Student: How does a binder grip a site where greasy strand side chains lie among arginines, beside a proline-rich tail? The target is the cytotoxic translational repressor of a toxin-antitoxin stability system from Cyanophyceae.

Its sequence is: MSIEVRYMRSFLADLRNIEDSAFQYVHNFVFVEFVEKPQLHCLPKLRQIDREGIFYRFTIDNYLIGIELKGEIVKFIRIIPMPDV

The starting minibinder, 94 residues long, is: PPTYRELLERLRRHRGRGYLGDLAEVLLEQEPPTGLIEITDDEALRAAIARVVEPAQARVAERRGISPSDPQLVIALDYARAFLFDQAKKKRAQ

Tutor: It has to cover the nonpolar surface while leaving the charges either paired or in water. The starting design makes most of its contacts through helix 4. All the structures and binding effects we discuss come from computation rather than measurement.

Student: Binder Val74 rests against target Ile49 and Phe55. Would V74M make the binder better?

Tutor: Probably not; it looks worse. The variant has no reliable predicted placement, so the cause is unclear. The start remains our working design.

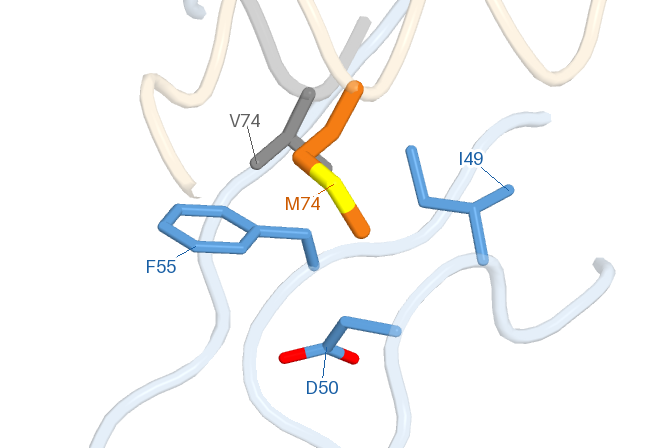
V74M near target Ile49, Asp50 and Phe55, with the old side chain gray, the new one orange and target residues blue. Dashes in these pictures mark polar contacts in a single prediction; only those that persist from model to model count as bonds in the text.

Student: Binder Ile75 touches target Gly66, Ile77 and Arg78. Binder Tyr79 covers target Leu64, Ile80 and Pro83 and hydrogen-bonds to the Pro81 backbone, while binder Lys90 meets target Val85. Does I75M/Y79V/K90I impair binding?

Tutor: Yes, predicted binding is impaired. No dependable complex emerges, and the blame cannot be divided among the mutations.

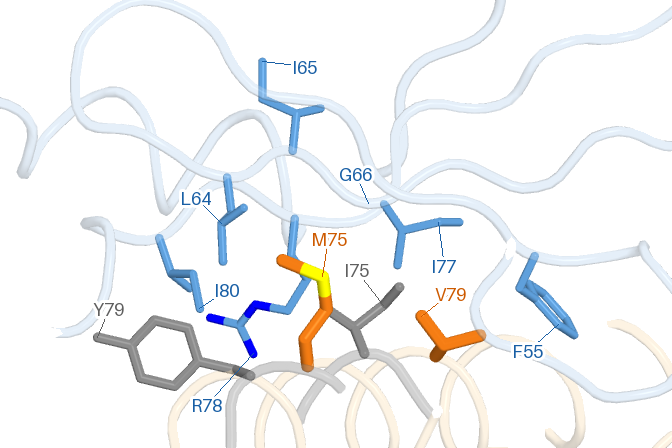
I75M/Y79V near target Leu64, Gly66, Ile77, Arg78 and Ile80.

Student: Binder Ala82 only grazes target Arg57 and Pro83. Does A82W hurt binding?

Tutor: Yes, it is predicted to hurt. The binding geometry is uncertain, but an indole may be too large for this space.

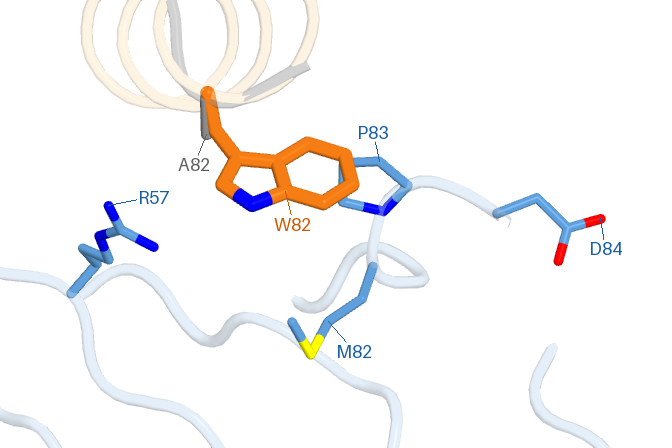
A82W laid onto the earlier design's pose, near target Arg57, Met82 and Pro83.

Student: Would Y79I make the binder better, replacing the ring that lies on target Leu64, Ile80 and Pro83?

Tutor: Probably not; it looks worse. Isoleucine lacks tyrosine's reach and hydroxyl, which may matter in this particular design, though there is no trustworthy structure to confirm that.

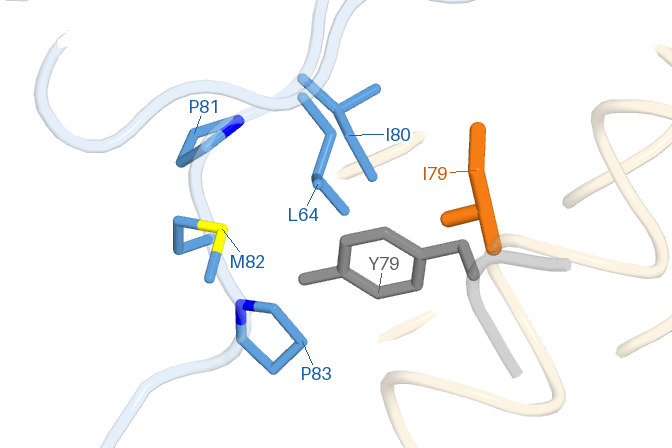
Y79I near target Leu64, Ile80, Pro81 and Pro83.

Student: Back at the binder valine beside target Ile49 and Phe55, does V74W impair binding?

Tutor: Yes, modelled binding suffers, and the binder finds no clear seat. The broad, rigid ring might crowd its neighbours.

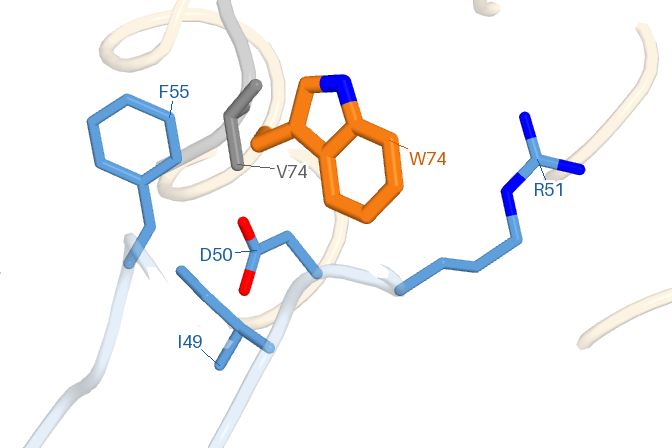
V74W near target Ile49, Asp50, Arg51 and Phe55.

Student: Binder Ile75 sits over target Gly66, Ile77 and Arg78. Does I75Y hurt binding?

Tutor: No, predicted binding is essentially unchanged. The tyrosine touches target Ile49, Phe55, Gly66 and Ile77 and hydrogen-bonds to the backbones of Tyr56 and Ile67. However, it leaves target Arg78, and binder Pro71 loses target Ile77. Gains and losses may cancel, and the working design keeps its isoleucine.

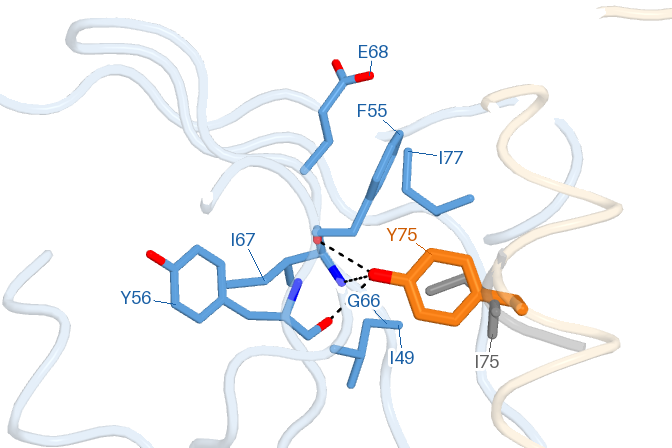
I75Y near target Ile49, Phe55, Tyr56, Gly66, Ile67 and Ile77.

Student: Would Y79E, at the tyrosine covering target Leu64, Ile80 and Pro83, make the binder better?

Tutor: Probably not; it looks worse, with no settled arrangement. A carboxylate is costly to strip of water, and this nonpolar patch presumably offers little in return.

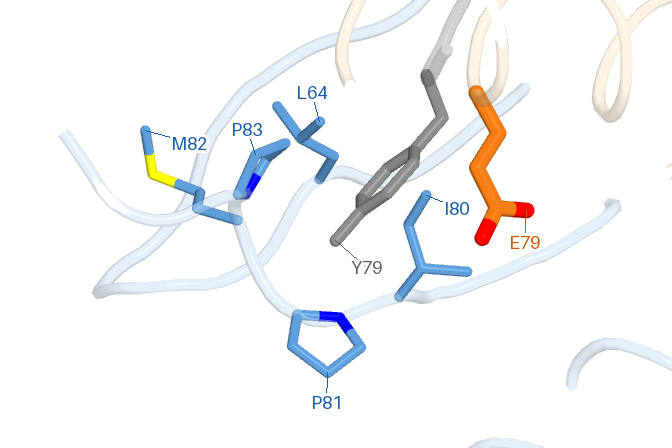
Y79E near target Leu64, Ile80, Pro81 and Pro83.

Student: Binder Asp86 hardly reaches target Pro83. Does D86F impair binding?

Tutor: Yes, it is expected to. Rings often stack well on proline, but this complex cannot be placed reliably, and the contacts leave the loss unexplained.

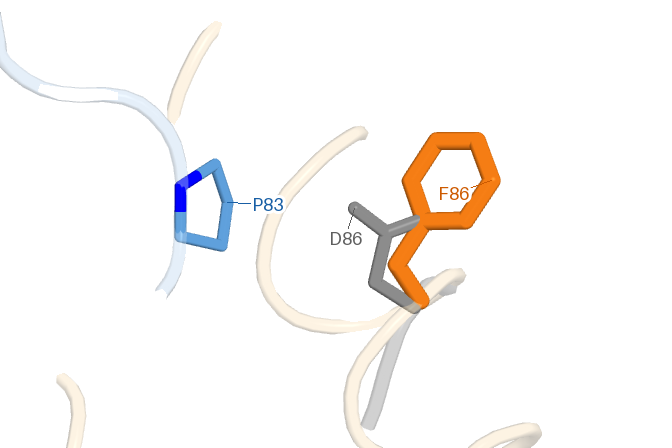
D86F laid onto the earlier design's pose, near target Pro83.

Student: Binder Ser69, in a loop, brushes target Phe55. Binder Pro71 lies against target Phe55 and Ile77, and binder Phe83 against target Pro83. Does S69L/P71N/F83W hurt binding?

Tutor: Yes, it hurts in the prediction, which gives no firm geometry. Losing the proline's packing or enlarging binder residue 83 could contribute, but neither is isolated.

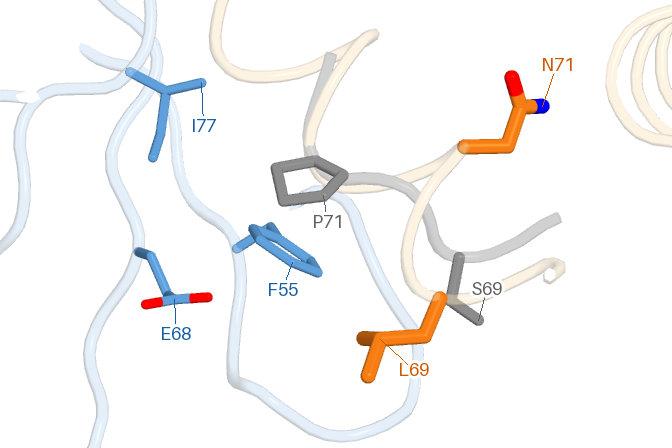
S69L/P71N laid onto the earlier design's pose, near target Phe55, Glu68 and Ile77.

Student: Would Y79R improve on the tyrosine's fit against target Leu64, Ile80 and Pro83?

Tutor: Probably not; it looks worse, and its placement is doubtful. A positive charge plausibly suits neither the greasy patch nor nearby target Arg78.

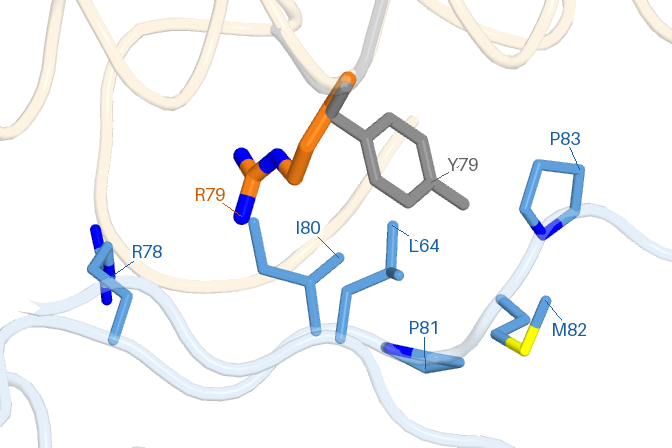
Y79R laid onto the earlier design's pose, near target Leu64, Arg78, Ile80 and Pro83.

Student: Binder Phe83 leans on target Pro83. Does F83A impair binding?

Tutor: No, it greatly improves predicted binding. Alanine still touches target Pro83, and binder Pro2 and Asp86 now reach target Val85. The phenyl ring may have kept the target's tail from settling against the binder. F83A enters the working design.

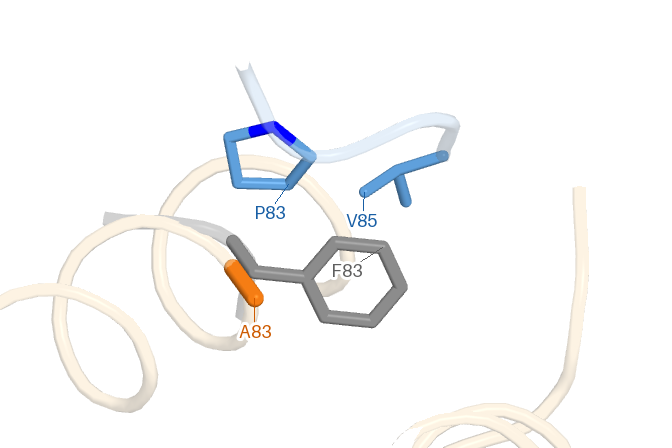
F83A near target Pro83 and Val85.

Student: With binder Asp86 now against target Val85, does D86K hurt binding?

Tutor: No, it is predicted to help. Lysine keeps that contact and adds a hydrogen bond to the target's Pro83 backbone. The likely advantage is that its amine can donate to a carbonyl, as a carboxylate cannot. D86K is carried forward.

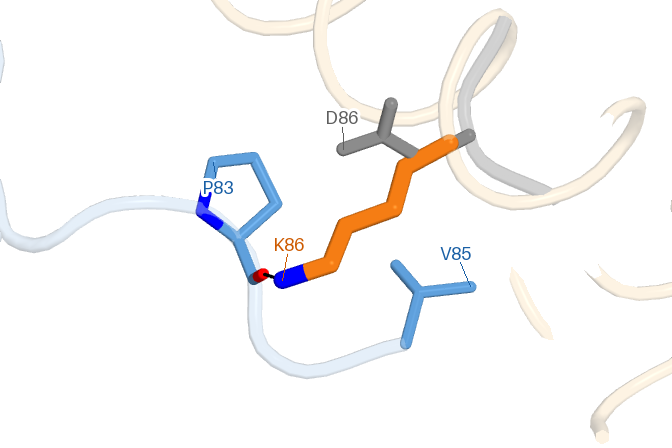
D86K near target Pro83 and Val85.

Student: Binder loop residue Arg17 touches target Ile80 and Pro81, and binder Pro71 touches target Phe55 and Ile77. Binder Asp78 contacts target Ile49 and forms a salt bridge with Arg57. Would R17W/P71N/D78Y make the binder better?

Tutor: Probably not; it looks far worse, with no credible bound arrangement. Removing the salt bridge is one suspect, and P71N appears in another losing variant, but no single cause is established.

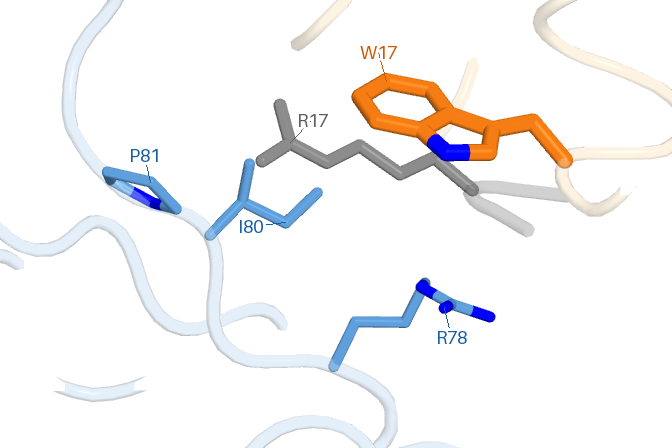
R17W laid onto the earlier design's pose, near target Arg78, Ile80 and Pro81.

Student: Binder Tyr79 still covers target Leu64, Ile80 and Pro83 and bonds to the Pro81 backbone. Does Y79V alone impair binding?

Tutor: No; predicted binding is left intact. Valine keeps the nonpolar contacts without the hydrogen bond. Binder Arg10 gains a bond to the target's Asp84 backbone, and binder Leu11 and Ala82 meet target Pro83 and Met82, respectively. Meanwhile, binder Arg17 loses target Ile80, and binder Lys86 loses its backbone bond.

Since the similar isoleucine fares worse in the starting design, the improved interface may simply be more forgiving. The working design retains Tyr79.

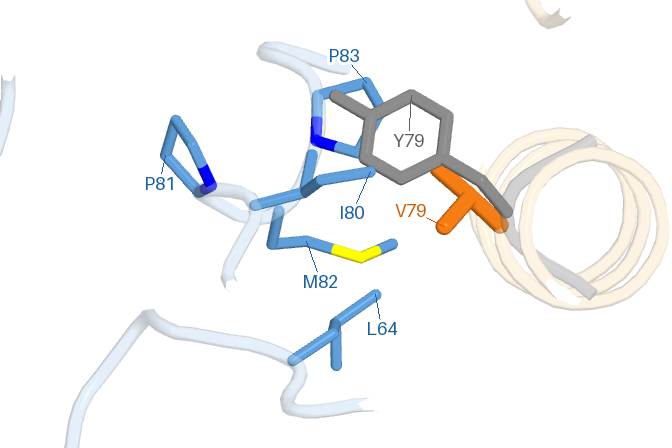
Y79V near target Leu64, Ile80, Met82 and Pro83.

Student: Binder Arg17 lies on target Ile80 and Pro81. Binder Gly18 just skims target Arg78, as binder Ala82 does target Arg57, Leu64 and Pro83. Does R17V/G18P/A82L hurt binding?

Tutor: No, it helps in the prediction, and all three join the working design. Val17 touches target Ile80, Pro18 rests on target Arg78, and Leu82 fits against target Leu64 and Pro83. Binder Lys86 gains target Met82, while Tyr79 loses its bond to target Pro81. Fuller nonpolar packing may outweigh that loss, although no one mutation can take the credit.

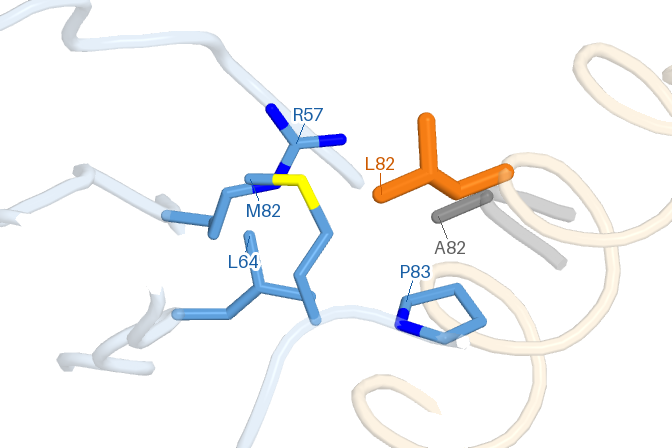
A82L near target Arg57, Leu64, Met82 and Pro83.

Student: Binder Val74 still meets target Ile49 and Phe55. Would V74M make this working design better?

Tutor: Probably not; it looks unchanged. Methionine keeps target Phe55 and trades Ile49 for Asp50, so valine stays. The same mutation looks harmful in the starting design, which suggests that tolerance depends on the rest of the interface.

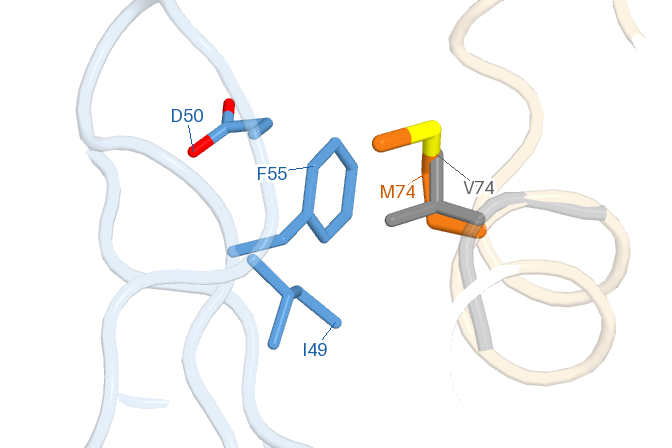
V74M near target Ile49, Asp50 and Phe55.

Student: Binder Pro2, in a loop, touches target Val85. Binder Gln72 lies along target Arg78 and hydrogen-bonds to it and Ser10, while binder Tyr79 covers target Ile80 and Pro83. Does P2F/Q72I/Y79L impair binding?

Tutor: Yes, predicted binding is severely impaired. Each new side chain keeps its predecessor's packing partners, and binder Leu7 even gains target Val85, but the glutamine's hydrogen bonds vanish. Covering an arginine while removing its polar partner may be costly, though the other mutations could contribute. The working design stands.

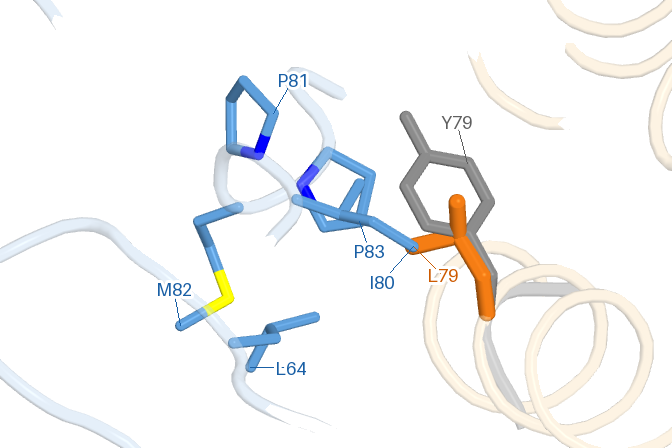
Y79L near target Leu64, Ile80, Pro81 and Pro83.

Student: Which design ranks best overall?

Tutor: The one carrying R17V/G18P/A82L/F83A/D86K, which is predicted to bind far better than the start.

Its sequence is: PPTYRELLERLRRHRGVPYLGDLAEVLLEQEPPTGLIEITDDEALRAAIARVVEPAQARVAERRGISPSDPQLVIALDYARLALFKQAKKKRAQ

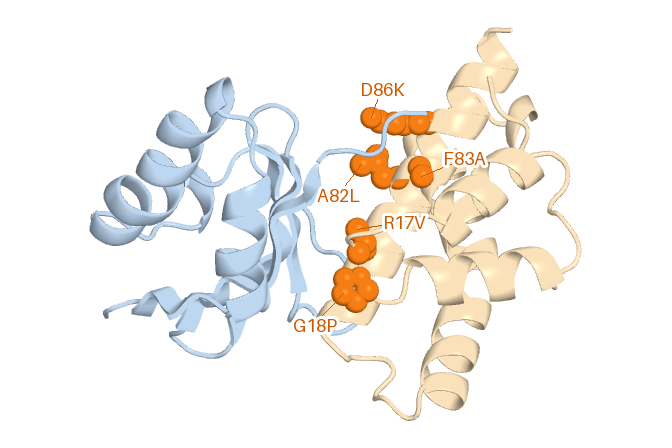
The whole final complex, with the target pale blue, the binder pale orange and side chains that differ from the start as orange spheres.

Student: So what does this target want from a binder?

Tutor: The predictions favor a helix that lays nonpolar side chains across the target's strands: binder Pro71, Val74, Ile75, Tyr79 and Leu82, supported by Val17 and Pro18 in a loop. Around these, the best model pairs binder Gln72 with target Arg78, Asp78 with target Arg57, Glu43 with target Arg47 and Glu54 with target Arg51, though none of those pairs is tested alone.

The clearest predicted gains lie along the target's tail, from a small alanine at binder position 83 and a hydrogen-bonding lysine at 86. The predictions argue against tryptophan at 74 or 82, phenylalanine at 83 or 86, and either charge at 79, at least in the starting design. More tentatively, they warn against replacing Pro71, Gln72 or Asp78. Methionine at 74 and valine at 79 look tolerable in the improved designs, but bring no predicted gain.